# A helical minibinder against Bacteroidales HU

## The starting design and how it sits

The target is the DNA-binding protein HU from Bacteroidales, and the binder is an 88-residue minibinder. The structures and binding effects described here may be plausible, but all are computed rather than measured.

Target sequence: MTKADIINEIAIQTGIQKKDVSVVVESFMETIKGSLLDKKDNVYLRGFGSFIIKHRAAKTARNIAKNTTITIAAHDLPCFKPAKSFVESMRGEQ

Starting design: MRRVIKAIARALMSEALRRVGLEEEAERFTRALESGNPRGALREPEEIQERLERRIDEATGEERRRLLEALLDASFAYFFAVLYFALS

Predicted complex (target, then binder):
């Protein structure tokens, strides 16, 4: 199933035009990407979790295939972390 | 609506991980998601993010860019998986 298939299915289920569904889904993801990558701001979704930026310091890495060593520049990693209350709810609920 | 959210999570993860050769991990995520067991469904994407992070830490150039895009998409898939179970 592709993104296009998903958009089509949402449109059928909601009665919303595919064009409008596509705009909303793409805009949601692009807005979060922009916050994380361009602004370096976390995105907090209270009750669900957070999209955060992890900062990685520069380090020396080993290229196992070539048996060589290279230097990796400092960089940022996006990730999603579910809210602790949600995770605890799933572990202990019912 | 919940079926659509699950479908989004599955599609994003499968597409993201196919691009970087992690199809087996995508299948495990899909099976956990479809089983309806939230514990498995939360464990799989957490491990996927960690694996991608390790590969990004060791990659450069175009490979790093592809891995970062995969990590972002996997993170969105994780969010949609959480949303799916929250609506259950």
């Amino acid at each position: 199933m592709t993104k296009a298939d998903i958009i089509n299915e949402i449109a059928i289920q909601t009665g919303i035009q595919k064009k409008d569904v596509s705009v909303v889904v793409e805009s949601f993801m692009e807005t979060i990407k922009g916050s994380l990558l361009d602004k370096k701001d976390n995105v907090y979704l209270r009750g669900f979790g957070s999209f955060i930026i992890k900062h990685r310091a520069a380090k020396t890495a080993r290229n196992i295939a070539k048996n060589t060593t290279i230097t990796i520049a400092a960089h940022d990693l996006p990730c999603f972390k579910p809210a602790k209350s949600f995770v605890e709810s799933m572990r202990g609920e019912q | 609506m919940r079926r659509v959210i699950k479908a989004i999570a599955r599609a994003l993860m499968s597409e993201a991980l196919r691009r970087v050769g992690l199809e087996e991990e995508a299948e495990r995520f899909t099976r956990a998601l479809e089983s309806g067991n939230p514990r498995g469904a939360l464990r799989e994407p957490e491990e996927i993010q960690e694996r991608l992070e390790r590969r990004i830490d060791e990659a450069t150039g175009e490979e790093r860019r592809r891995l970062l895009e995969a990590l972002l998409d996997a993170s969105f898939a994780y969010f949609f998986a959480v949303l799916y179970f929250a609506l259950s």

Binder helix 4 lays F76 and F79 into a hydrophobic surface that includes target F28, M29, I32, L45, F51 and F80. Helix 3 runs along the target's strands, where binder E53 and D57 form salt bridges, and its start touches target M90. Helix 1 meets target I6 and I10.

## The helix 4 face and helix 1

The first mutant, L71S/F76E, is predicted to bind far worse than the start. Binder L71 had rested on target L77 and P78, and binder F76 on target M29, I32, K33 and F51. The mutant cannot be placed reliably. Burying a carboxylate there is probably costly, though the serine also removes hydrophobic surface.

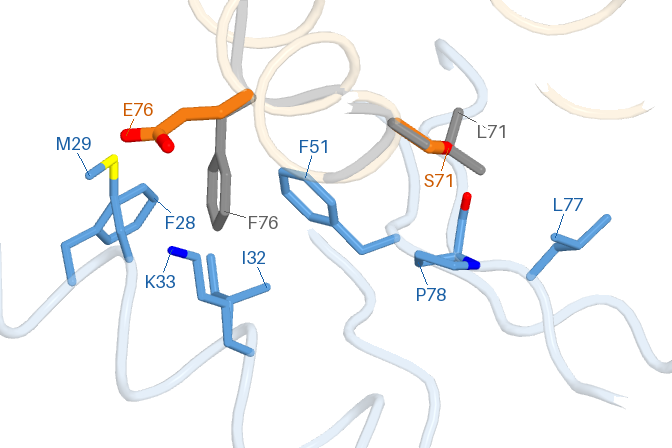
F76E and L71S laid onto the earlier design's pose near target M29, F51, L77 and P78, with old side chains gray, new ones orange and target residues blue. Here and below, any dashes link polar atoms that lie close in one sampled model; some don't hold up in repeat predictions, and the text doesn't count them.

L72F/S75Q/L83M ranks better and becomes the best design so far. Binder F72 keeps the leucine's contacts with target K33, L37 and P78, and binder M83 stays on target F48. Binder Q75 still lies against target C79 and F80 but adds a hydrogen bond to the backbone of target P78. That bond may help, although credit cannot be divided among the swaps.

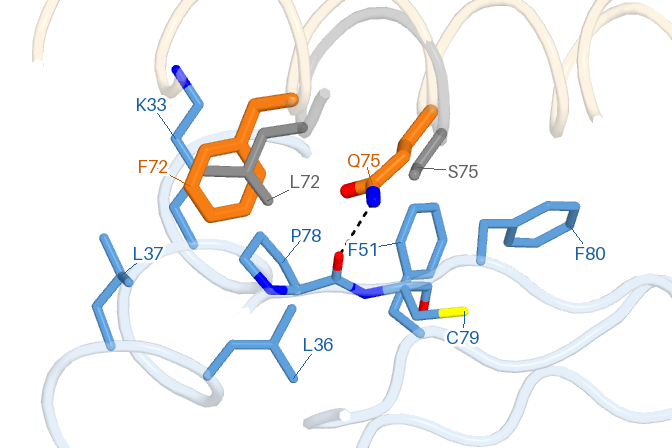
S75Q and L72F beside target K33, L37, P78, C79 and F80.

With V4L/I8L added, predicted binding is stronger again, and both swaps are kept. Binder position 4 trades target Q13 for E9 while holding I10, and position 8 retains target I6 but lets go of I10. Leucine favors helices more than β-branched valine or isoleucine does, which may matter more than these small shifts.

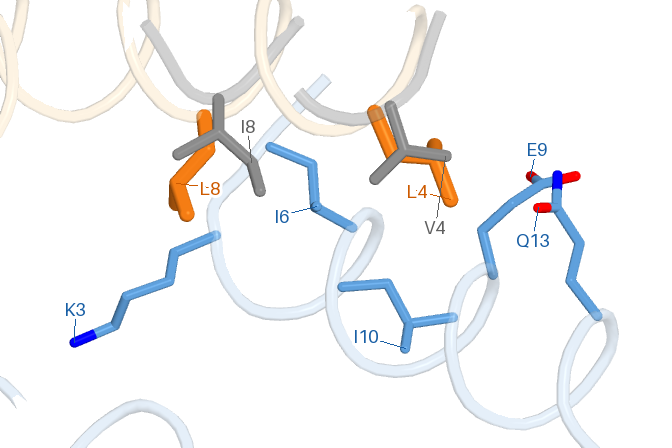
V4L and I8L near target I6, E9, I10 and Q13.

R64Q/Q75P is predicted to destabilize the complex greatly. Binder position 64 only grazes the target with either side chain. Proline at 75 reaches target F51 but gives up the hydrogen bond to target P78. It is also likely to distort helix 4, making it the stronger suspect.

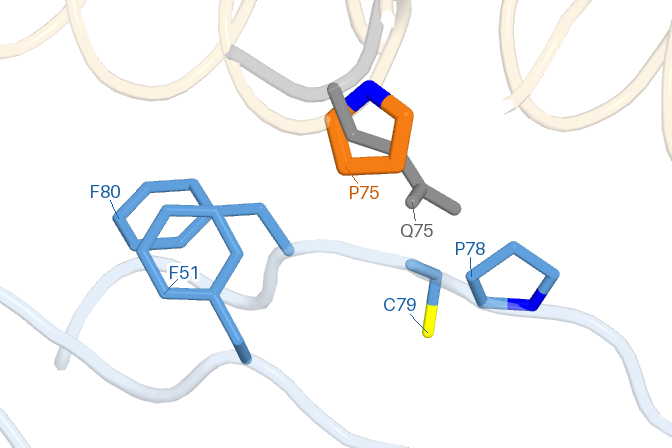
Q75P among target F51, P78, C79 and F80.

E46K/F72R ranks far worse and yields no dependable model of the complex. Binder E46 had only brushed target F80, whereas binder F72 covered target K33, L37 and P78. Arginine would bring positive charge to a largely nonpolar patch beside a lysine, a plausible cause, though the charge reversal at 46 may contribute.

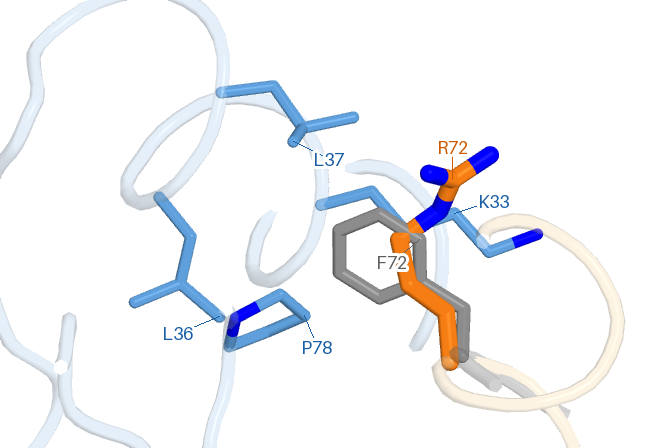
F72R near target K33, L36, L37 and P78.

## The periphery

E25D is predicted to be tolerated, ranking about the same, and is not carried forward. This helix 2 position makes no lasting contact with the target as either acid, and the swap preserves its charge.

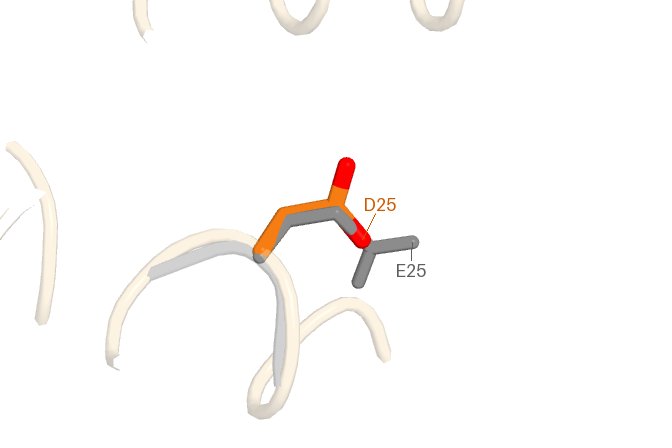
E25D, with no target residue close enough to be drawn.

For M1F, predicted binding is weaker. The binder's first residue goes from skimming target Q13 and T14 to resting its ring on T14. The contacts do not explain the loss.

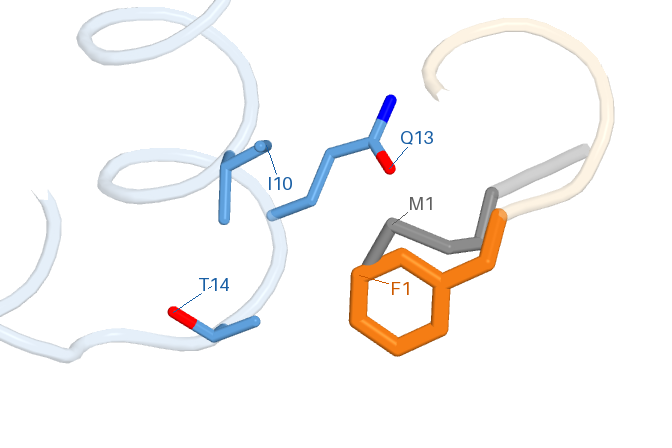
M1F near target I10, Q13 and T14.

## The target's strands and the hydrophobic core

Q49V/D57S/D73Q is predicted to be very damaging. Valine at 49 loses the hydrogen bond to the backbone of target F80. Serine at 57 gives up salt bridges to target R56 and K59 and a hydrogen bond to target H75. Binder D73 had only a marginal contact with target K33, so the lost polar links of helix 3 are the likelier cause.

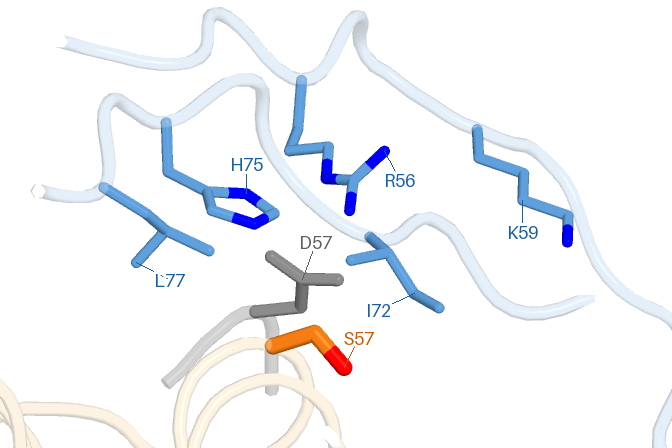
D57S near target R56, K59, I72 and H75.

The single swap Q75F is predicted to bind far worse than the best design so far. The ring adds contacts with target L36 and F51, but it cannot hydrogen-bond to the backbone of target P78, and the contacts of binder Q49 and L68 loosen. This isolates position 75 and suggests that the site values glutamine's slim shape and polar tip over extra hydrophobic bulk.

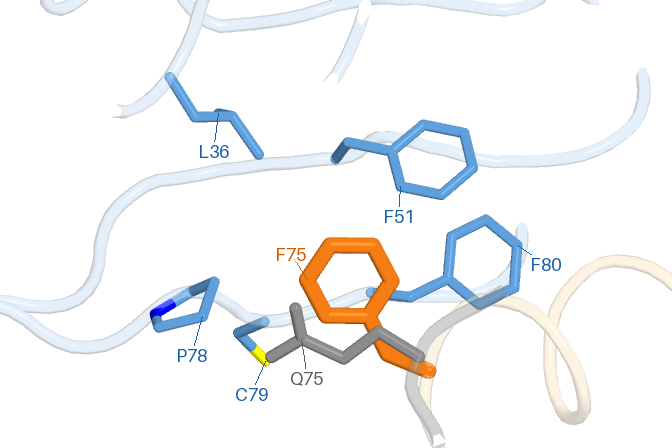
Q75F among target L36, F51, P78, C79 and F80.

F76V/V82R/M83I ranks far worse, with no trustworthy placement on the target. Valine is probably too short to span the pocket that binder F76 fills between target F28, M29, I32, K33 and F51. Arginine at 82 would also put a charge against target F48 and F86, and position 83 gains a β-branch beside target F48. Any of these could contribute.

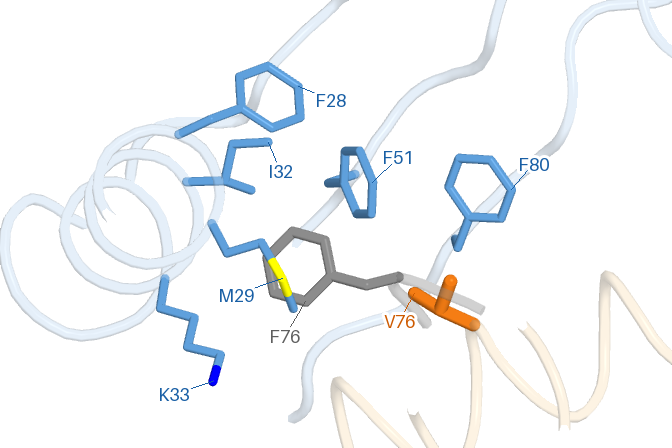
F76V near target F28, M29, I32, K33 and F51.

Predicted binding is much weaker for L4M/I56P/F85Y. Binder M4 adds target I6 to the leucine's contacts, and binder Y85 stays on target F86. Proline at 56 nearly loses the isoleucine's contact with target L77 and probably disrupts helix 3, which also carries the salt bridges. It is the likeliest cause, though not tested alone.

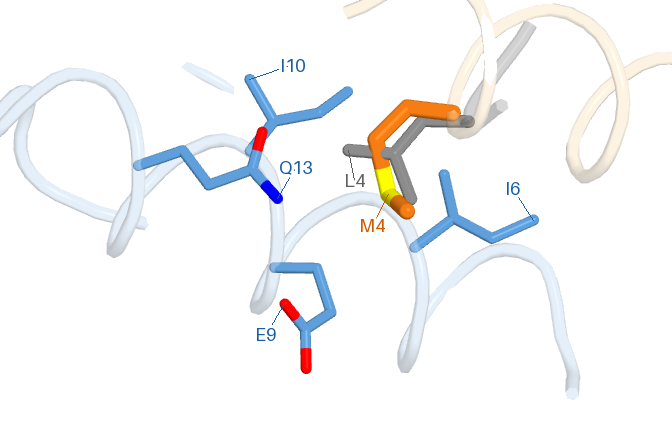
L4M near target I6, E9, I10 and Q13.

A7V/Q49W/Y78Q is predicted to destabilize the complex severely, leaving its geometry uncertain. Binder A7 had sat against target I6, where valine might crowd. Tryptophan replaces the glutamine that bonded to the backbone of target F80, and position 78 loses the ring that covered target F80 and P82. Their separate effects are unknown.

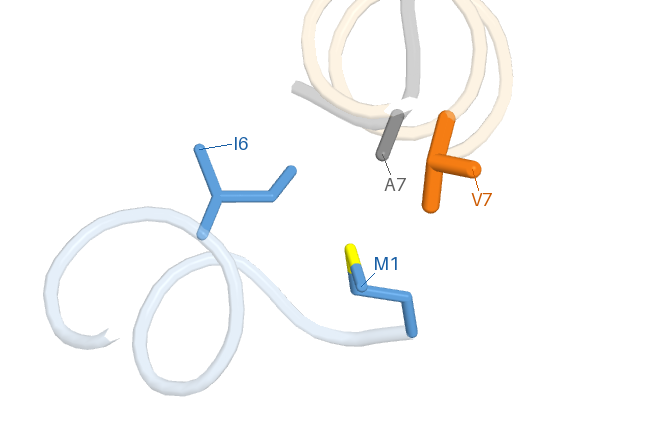
A7V near target M1 and I6.

E58L/Q75S/Y78K ranks worse. Binder L58 gains a contact with target I72, and binder K78 keeps the tyrosine's partners while bonding to the backbone of target F80. However, serine at 75 touches only target C79, and binder Q49 loses its own backbone bond. The new contacts apparently do not make up for these losses.

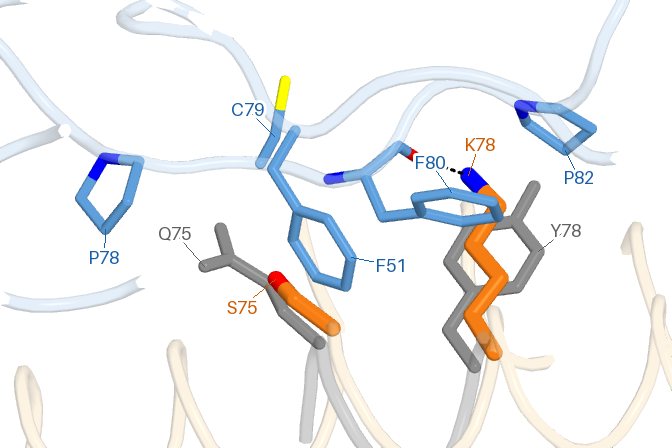
Q75S and Y78K near target P78, C79, F80 and P82.

L8F/Q75V is predicted to bind worse. Binder F8 extends from target I6 to K3 and V25. Valine at 75 touches target F51 but cannot bond to the backbone of target P78, and binder D57 loses its salt bridge to target K59. The result fits a preference for glutamine at 75, although the change at 8 may share the blame.

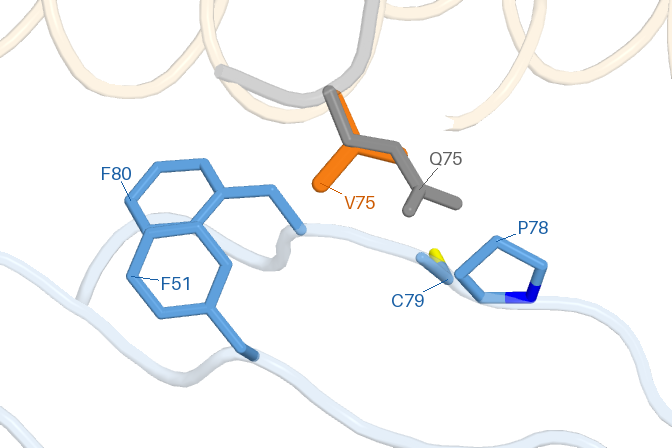
Q75V among target F51, P78, C79 and F80.

For E53R/F76L/F85Y, predicted binding is far weaker. Arginine at 53 replaces salt bridges to target K54 and R56 with a like charge close to R56. Leucine at 76 holds target M29 and F51 but no longer reaches F28, I32 or K33. Binder Y85 remains on target F86. Charge repulsion and an underfilled pocket are both reasonable explanations.

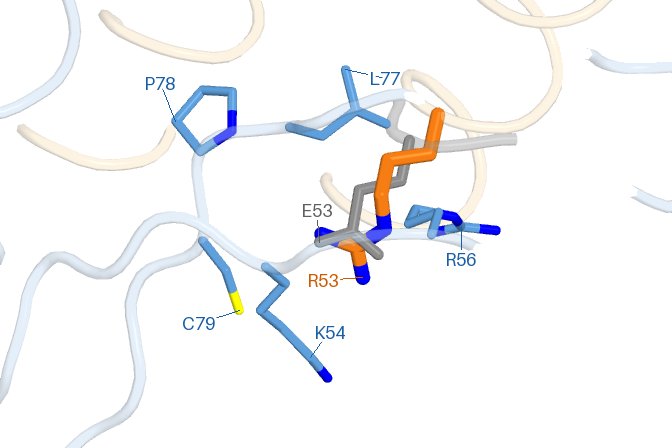
E53R near target K54, R56 and L77.

## The target's C-terminal helix

A41M is predicted to be advantageous and is kept. The alanine had no consistent contact, whereas methionine reaches target M90. Binder F85 also gains target M90 and binder L42 gains target V87, while a few contacts, including two with target F86, fade. The long, flexible side chain probably completes a hydrophobic cluster at this edge of the interface.

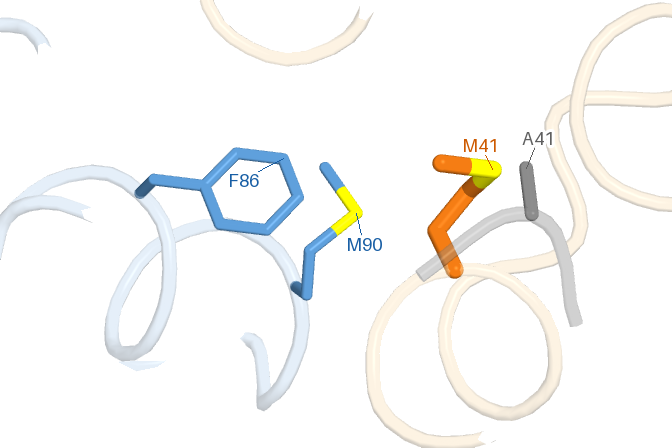
A41M near target F86 and M90.

## What the target wants from a binder

The best design overall carries V4L/I8L/A41M/L72F/S75Q/L83M. It is predicted to bind far better than the start, and its interface is modelled with confidence.

Final design: MRRLIKALARALMSEALRRVGLEEEAERFTRALESGNPRGMLREPEEIQERLERRIDEATGEERRRLLEALFDAQFAYFFAVMYFALS

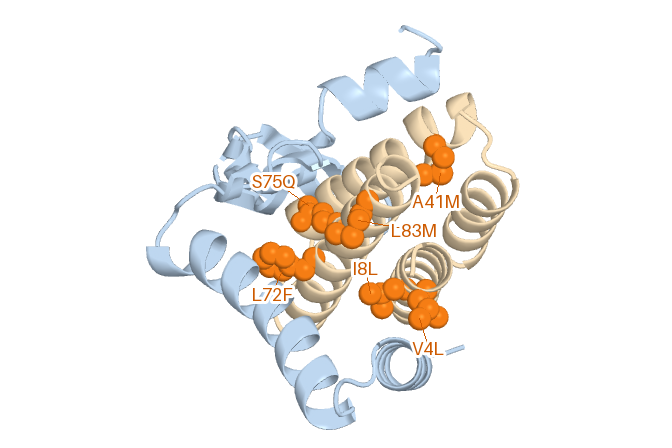
The final complex, with the target pale blue, the binder pale orange and side chains that differ from the start as orange spheres.

The predictions favor a hydrophobic helix 4 face. Binder F76 and F79 fill the surface around target F28, M29 and F51, flanked by F72 on target L37 and P78 and by V82 and M83 on target F48. Every mutant replacing F76 ranks far worse, though each carries other swaps, and F79 is never varied. Within this face, position 75 favors a glutamine that can reach the backbone of target P78.

On helix 3, the models favor acids at 53 and 57 facing target K54, R56 and K59, glutamine at 49 for the backbone of target F80, and methionine at 41 against target M90. Leucines at 4 and 8, tested as a pair, suit the patch around target I6 and I10.

The predictions argue against charges in the hydrophobic face, positive charge near target R56, prolines within the contacting helices, a smaller side chain at 76, and phenylalanine at 75 or 1. Extra contacts alone are a poor guide, especially when they cost a hydrogen bond to the target's backbone.